Designing a minibinder for a PNKP phosphatase domain

How does a small helical protein cover a surface where oily side chains lie among charges and exposed backbone? Burying the oily parts tends to pay, but polar groups stripped of water need new partners. This is the problem posed by our target, a polynucleotide kinase PNKP phosphatase domain-containing protein from Enterobacterales.

The target sequence, possibly a single domain of that protein: MDVIIFDLDGVICDNSHRSHLVPPREVQHINESWHAFVSECVNDKAIGAGVEFYKAMNKAHYTVILTSRQENFRESTVKWLSDNVGLEVPSTELFMRPHDVSCPPSQYKADVVRKILAGGHNILFAVDDDPSVCAALNALGVHTFTPSTICASLSNS

The starting binder, 67 residues long: MLSEEDKQIVLDAFRSVADSIIKSYKKNGKDPEALRSAKQLVDIVKKVLGEEEAEKFRKKFEEEFNS

Folding the sequences together gives this model.
Amino acid sequence: MDVIIFDLDGVICDNSHRSHLVPPREVQHINESWHAFVSECVNDKAIGAGVEFYKAMNKAHYTVILTSRQENFRESTVKWLSDNVGLEVPSTELFMRPHDVSCPPSQYKADVVRKILAGGHNILFAVDDDPSVCAALNALGVHTFTPSTICASLSNS
Amino acid sequence: MLSEEDKQIVLDAFRSVADSIIKSYKKNGKDPEALRSAKQLVDIVKKVLGEEEAEKFRKKFEEEFNS
């Protein structure tokens, strides 16, 4: 099955208002250190271009959201998507970090992608704003786009 | 199946990527990474929108890279 993968934070959700809550580097491997940052997601604004691209792709291809947000934020994440962008994302199409997984986003997402590929699926591309994630997925043969490349207009002139 | 409006949204996104690749190629002295990125984009366009659209991107890259 052909699959398209979208990150949530920085692709569909504008999390810039909560960037000051990102935990110090030395504790970022601890899931609980992210609680303040992720819990503020209820106040995110939508990234219009990312939402439009996701909706267009989801009409034509099997499209999933793969986020490093911990599973305990699933209810608020689903509610935000419904309320703010009009997306009713099935639980089978929203992949969130299990409580017992404590690793960097690039390792977590690469592990999920390995499982998708091992299941015999073909990943057409992924959209993610994190350079480390993009590098990890590229190493698995998955093409990646960043929001700045898909939302950028031609430079002036 | 994509509507014409949704197809245009997707085409605009892919064209934005293509233009960024061309700009990088010309700015950075015909950077080999830009050539690789162009081939990757054409393959993605083929898989998402089909061969006819992919060929248009391929021809645009050939034209811009050989100018």
């Amino acid at each position: 099955m052909d699959v398209i993968i979208f990150d949530l934070d920085g692709v569909i959700c504008d999390n810039s208002h909560r960037s000051h809550l990102v935990p110090p580097r030395e504790v970022q491997h601890i899931n609980e250190s992210w609680h303040a940052f992720v819990s503020e997601c209820v106040n995110d604004k939508a990234i219009g271009a990312g939402v439009e691209f996701y909706k267009a792709m989801n009409k034509a291809h099997y499209t999933v959201i793969l986020t490093s947000r911990q599973e305990n934020f699933r209810e608020s994440t689903v509610k935000w998507l419904s309320d703010n962008v009009g997306l009713e994302v099935p639980s089978t199409e929203l992949f969130m970090r299990p409580h017992d997984v404590s690793c960097p986003p690039s390792q977590y997402k690469a592990d999920v992608v390995r499982k998708i590929l091992a299941g015999g699926h073909n990943i057409l591309f992924a959209v993610d704003d994190d350079p480390s994630v993009c590098a990890a997925l590229n190493a698995l043969g998955v093409h990646t786009f960043t929001p700045s490349t898909i939302c950028a207009s031609l430079s002036n002139s | 199946m994509l509507s014409e409006e949704d197809k245009q949204i997707v085409l605009d996104a892919f064209r934005s990527v293509a233009d960024s690749i061309i700009k990088s190629y010309k700015k950075n002295g015909k950077d080999p990474e830009a050539l690789r990125s162009a081939k990757q984009l054409v393959d993605i366009v083929k898989k998402v929108l089909g061969e006819e659209e992919a060929e248009k991107f391929r021809k645009k890259f050939e034209e811009e890279f050989n100018s």

The binder meets the target with its N-terminal loop and first two helices. Each trial mutates the parent, meaning the best design so far, and is compared with it. The structures and binding outcomes here are all computational predictions, not experimental measurements.

What does K23→Q, in the binder's first helix, do? The calculation rates it about level with the parent, which stays. Neither lysine nor glutamine keeps a steady contact with the target, so the charge here seems to matter little.

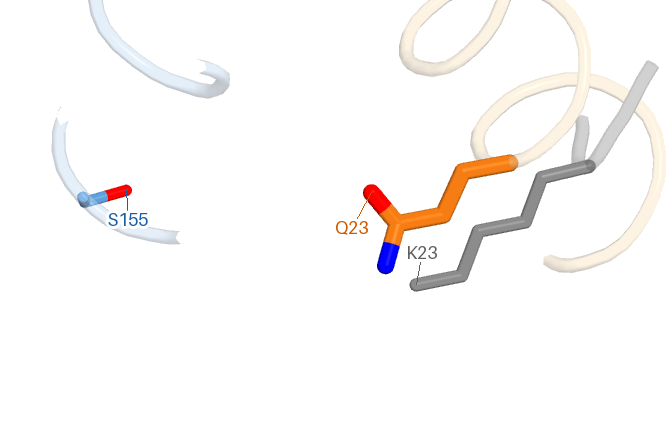
K23→Q near target S155, with the old side chain in gray, the new in orange and the target in blue. The close-ups each come from a single predicted structure, whose polar contacts are dashed; a bond that most other predictions lack is treated as absent in the text.

What about M1→G, at the tip of the N-terminal loop? It is strongly favored by the calculation and becomes the parent. Methionine only grazes target K59, and glycine makes no lasting contact, so the contacts do not explain the gain.

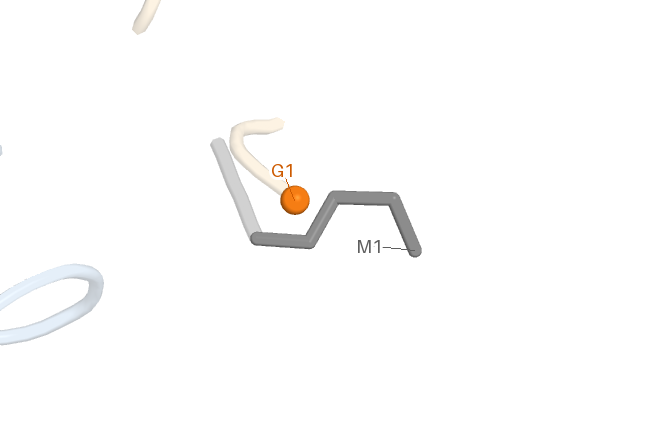
M1→G, with no target residue close enough to draw.

How do Q8→E and V17→I fare together in the first helix? The variant is expected to be a much weaker binder and is dropped. Binder position 8 has no steady partner either way. Valine 17 rests against target F145, T149 and I150 and shares a backbone hydrogen bond with T149, whereas isoleucine keeps only F145. Its extra carbon may fit poorly, though the new charge at position 8 could contribute.

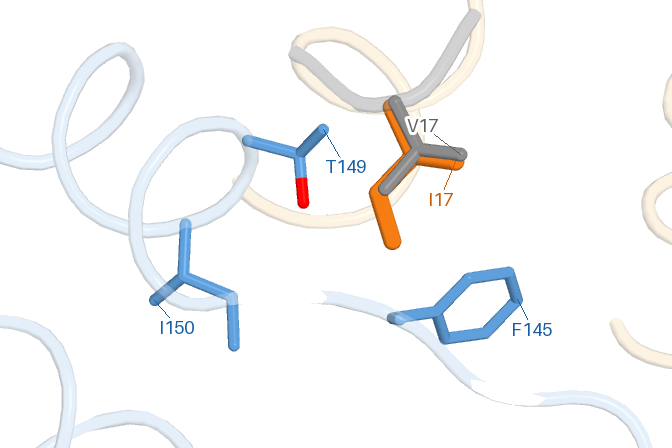
V17→I with target F145, T149 and I150.

Does I44→M suit the second helix? The calculation strongly disfavors it. Isoleucine nestles among the rings of target F125, H143 and F145, while the methionine variant cannot be placed reliably on the target. A compact, branched side chain probably fits those rings better than a long, flexible one.

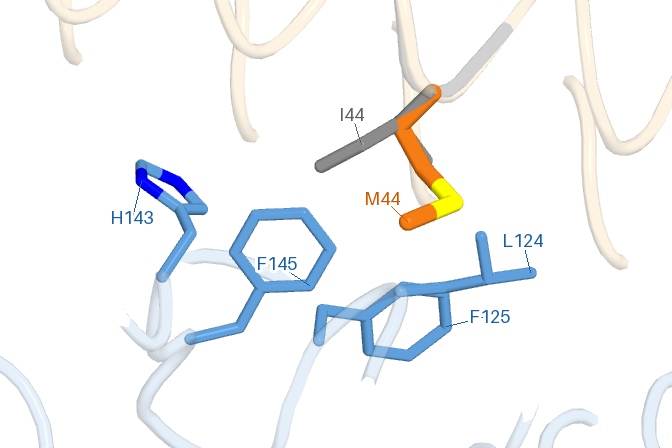
I44→M laid onto the parent's pose, with target L124, F125, H143 and F145.

What follows from pairing D6→E with S16→N in the first helix? This design is expected to be a stronger binder, and both mutations are carried forward. Glutamate keeps the salt bridge to target K59 but gives up A56. Serine 16 touches target I150 and hydrogen bonds to the backbone of T149; asparagine bonds to the backbone of I150 instead. Binder L2 gains target A56 and K59, binder A13 gains target I150, and binder F14 loses target F53. Neither mutation can be credited alone.

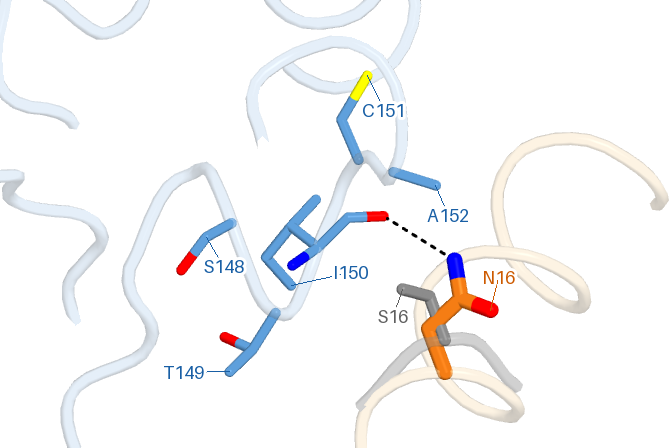
S16→N with the target stretch from S148 to A152.

And G1→W in the loop, with V10→L in the first helix? The pair is heavily disfavored by the calculation. In the parent, glycine skims target K59 and valine sits against target M57; the variant has no dependable bound arrangement. Added bulk at either position could be responsible.

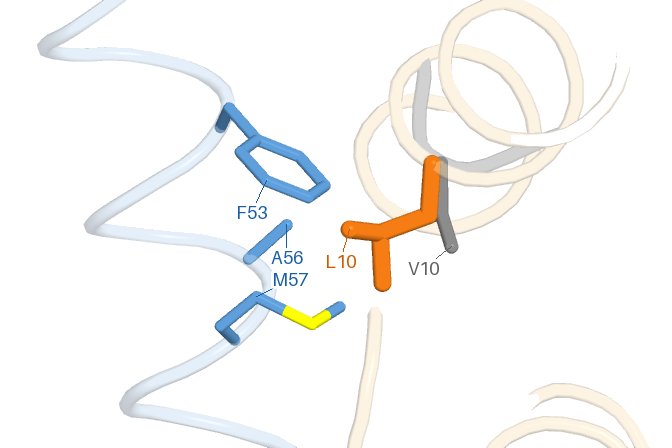
V10→L laid onto the parent's pose, with target F53, A56 and M57.

Does S37→K, adding a charge to the second helix, matter? Predicted binding is essentially unchanged, and the parent is kept. Neither side chain engages the target steadily.

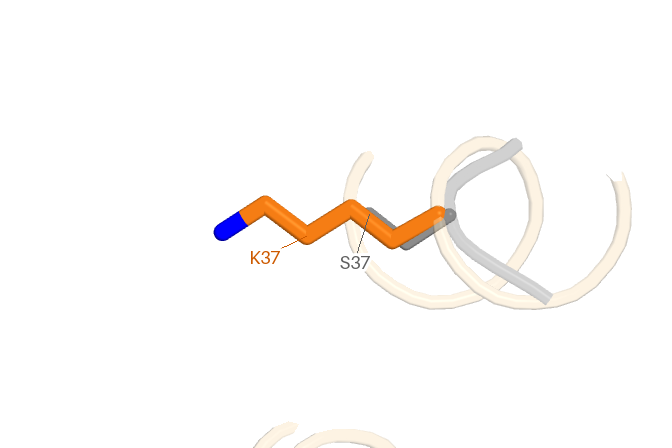
S37→K, with no target residue within drawing range.

What if the loop takes both G1→Y and L2→Y? A much weaker binder is expected. Tyrosine 1 merely brushes target A60. Leucine 2 lies across target A56, K59 and A60, while its replacement meets M57 and A60 and hydrogen bonds to H61. Meanwhile, binder K47 loses its backbone hydrogen bond with target H61, and binder F14 leaves target F125. The new bond may not repay those losses.

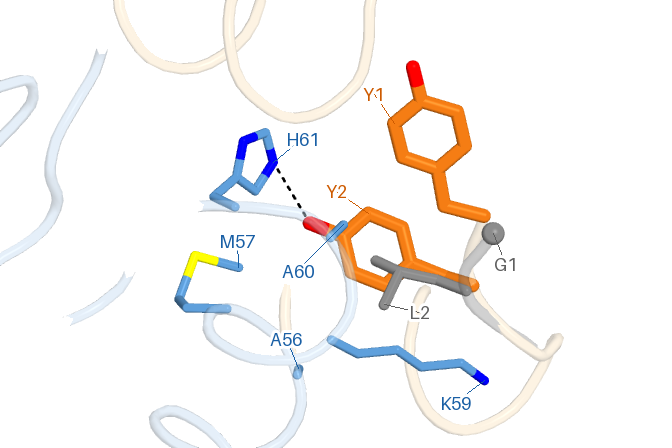
L2→Y and G1→Y with target A56, M57, K59, A60 and H61.

How does the first helix take I9→F? The calculation disfavors it, so isoleucine stays. Isoleucine leans on target E52, and phenylalanine also reaches A49, F53 and L154. However, binder L2 loses target A60 and binder F14 loses target F125, suggesting that the ring gains local contact by shifting the rest of the interface.

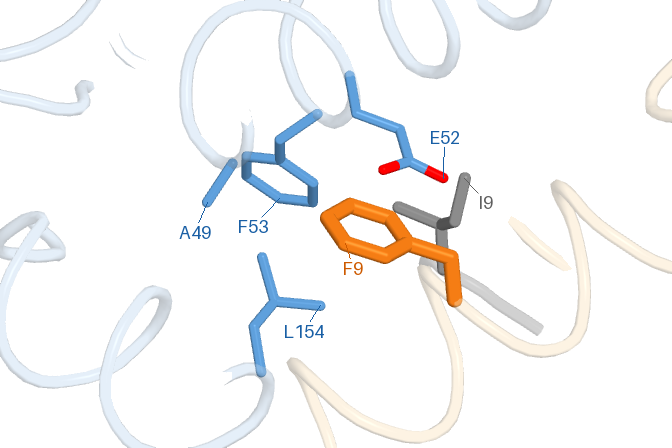
I9→F with target A49, E52, F53 and L154.

What happens when K47→E reverses a charge in the second helix? Binding is predicted to be far weaker. Both side chains lie against target L124, and the backbone hydrogen bond with target H61 survives. But lysine's salt bridge with target D2 gives way to neighboring negative charges, whose repulsion is the likely cause.

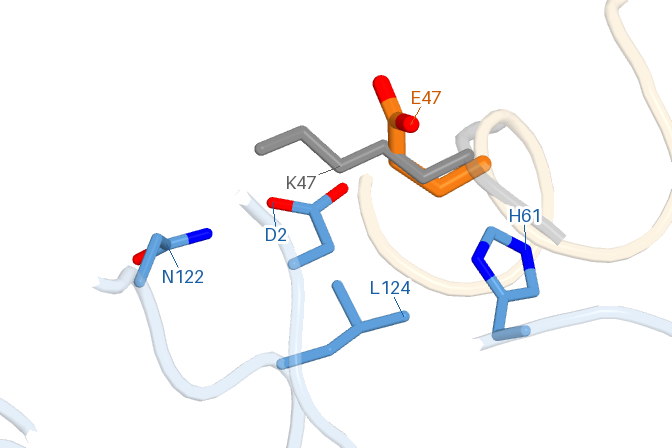
K47→E with target D2, H61, N122 and L124.

What of F14→Y and I44→L, one in each of these helices? Together they are strongly disfavored by the calculation. The parent's F14 and I44 both meet target F125, with I44 also covering target H143 and F145, but the variant's placement is uncertain. An added hydroxyl, a moved branch, or both may upset this closely fitted patch.

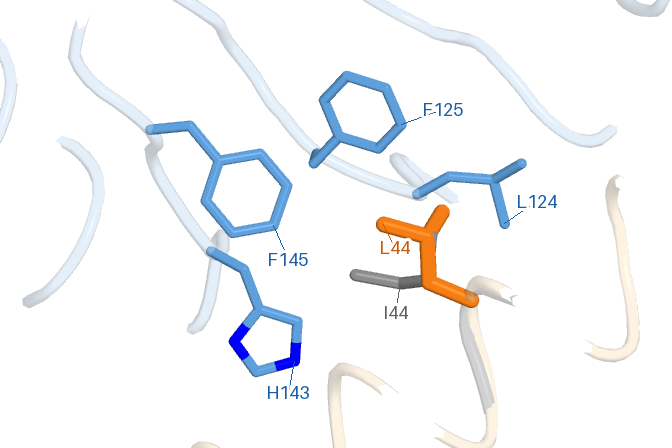
I44→L laid onto the parent's pose, with target L124, F125, H143 and F145.

How does the combination of F14→M and V17→W perform in the first helix? It is expected to be a weaker binder and is set aside. Binder position 14 trades target F125 for F53. Tryptophan keeps valine's contact with target F145 and spreads onto F125, H143 and T149. Wider coverage is evidently not enough, though either mutation could account for the decline.

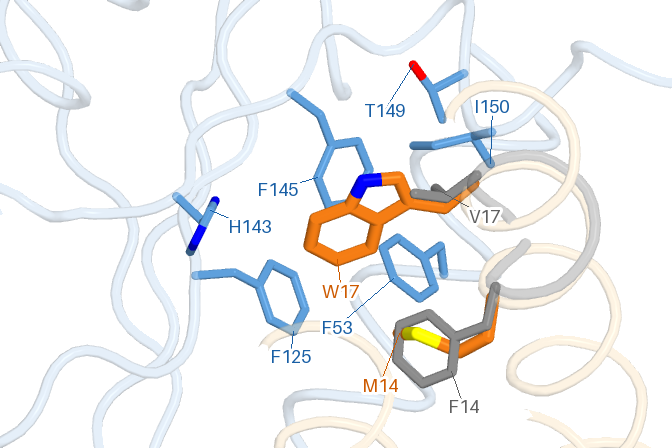
V17→W and F14→M with target F53, F125, H143, F145, T149 and I150.

Does S20→E, farther along that helix, make a difference? The calculation shows no clear preference, so serine remains. Glutamate settles against target T149, which serine hardly reaches, and binder N16 gains a hydrogen bond to the T149 backbone. These additions bring no evident predicted benefit.

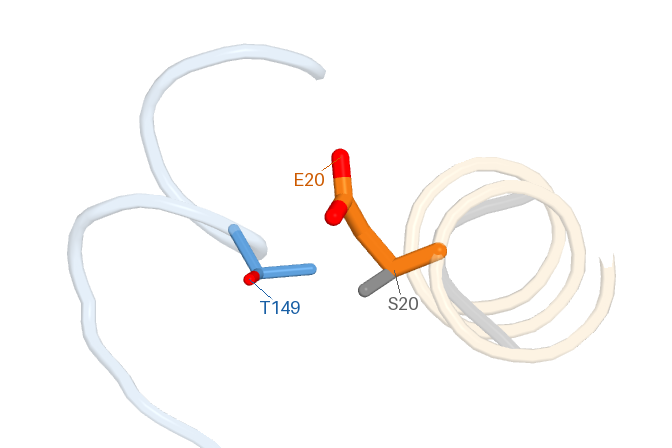
S20→E with target T149.

What does I9→S do to the first helix? It gives what is expected to be a far weaker binder. Isoleucine rests on target E52, whereas the serine variant finds no well-defined position on the target. Taken with the phenylalanine result, this suggests that the position suits a medium-sized hydrophobic side chain.

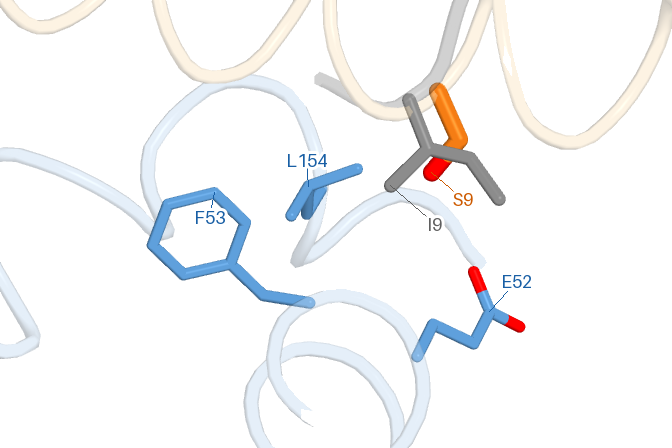
I9→S with target E52, F53 and L154.

How does the loop mutation L2→Y fare alone? The calculation disfavors it strongly. Tyrosine retains target A56 and A60, loses K59 and again hydrogen bonds to H61, while binder K47 again loses its bond with that histidine. Tyrosine at position 2 is thus enough for a large predicted loss, perhaps by competing for H61.

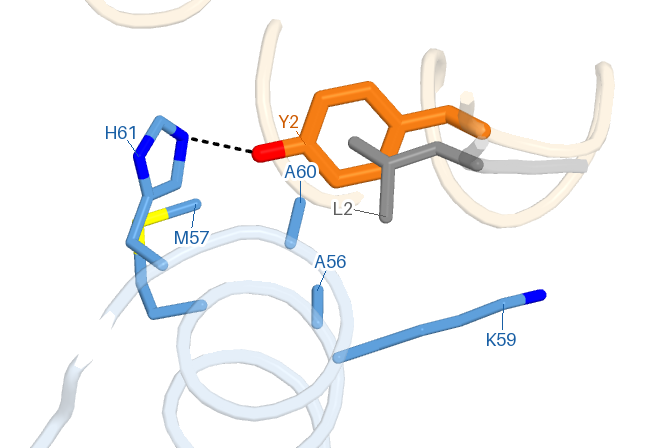
L2→Y with target A56, M57, K59, A60 and H61.

Where do E6→N and I9→V, both in the first helix, lead? Much weaker binding is predicted, and the parent stands. Neutral asparagine touches target A56 but forfeits the salt bridge to K59; valine keeps target E52 and adds A56. Binder L2 also loses target A56 and K59, and binder F14 loses target F125. The missing charge is a plausible cause, but its effect is not isolated.

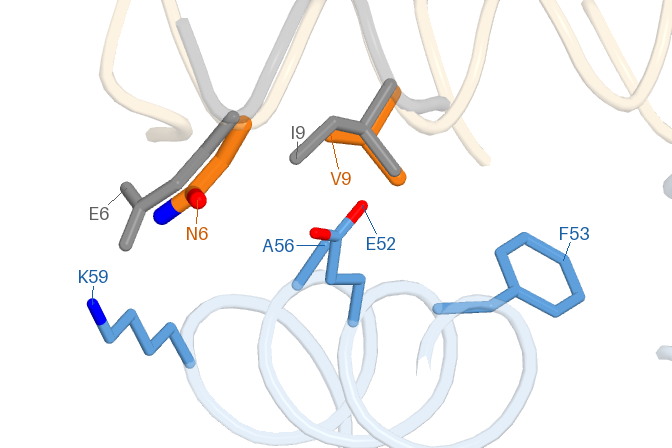
I9→V and E6→N with target E52, F53, A56 and K59.

What does V17→Q bring to the first helix? It is expected to be a much stronger binder and becomes the parent. Glutamine keeps valine's contact with target F145 and hydrogen bonds to H143, T149 and the backbone of T144. Binder N16 moves its bond from the backbone of target I150 to that of T149, binder F14 exchanges target F125 for F53, and binder L2 loses target A60. The amide probably satisfies polar groups that valine, isoleucine and tryptophan leave unpaired.

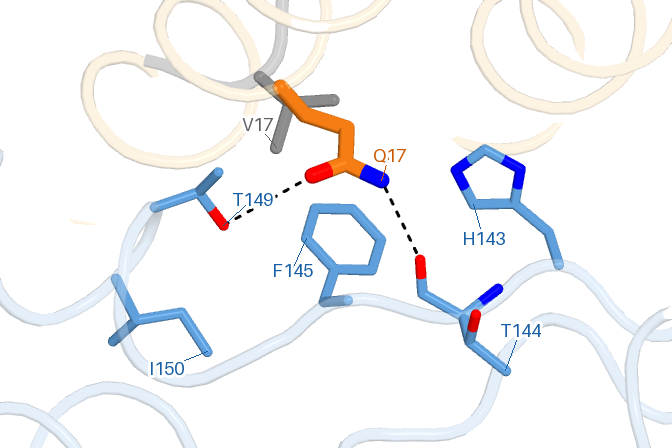
V17→Q with target H143, T144, F145, T149 and I150.

The best design overall carries M1→G, D6→E, S16→N and V17→Q. The calculation strongly favors it over the start and predicts its interface with confidence.

Its sequence: GLSEEEKQIVLDAFRNQADSIIKSYKKNGKDPEALRSAKQLVDIVKKVLGEEEAEKFRKKFEEEFNS

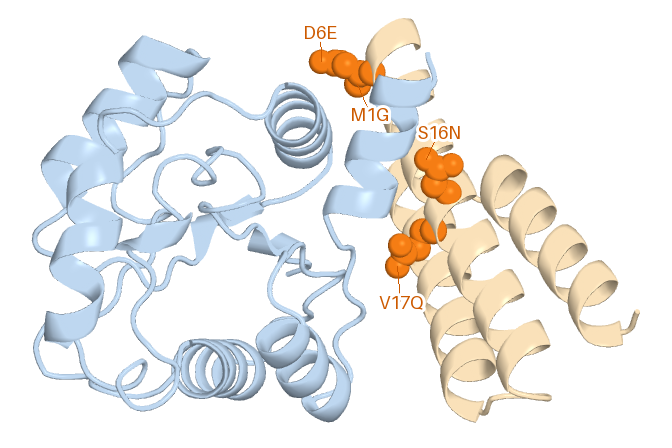
The whole final complex, with the target pale blue, the binder pale orange and the side chains that differ from the start as orange spheres.

For this target, the predictions favor closely fitted hydrophobic side chains with well-placed polar partners around them. Binder I44 lies against target L124, F125 and H143, binder A13 and F14 cover target F53, and binder V10 and V48 meet target M57. Among the variants tried, leucine is preferred at binder position 2 and isoleucine at 9 and 44. Glycine is favored at position 1, for no clear structural reason.

On the polar side, the predictions favor glutamine at binder position 17, bonding to target H143, T144 and T149, and a positive charge at 47, facing target D2. Glutamate at 6, paired with target K59, and asparagine at 16, reaching the target backbone, are supported as a combination. The changes tried at binder positions 20, 23 and 37 matter little. The calculation argues against a negative charge at 47, tyrosine at 2, methionine at 44, and either a large ring or a small polar side chain at 9, even where a substitution offers new contacts.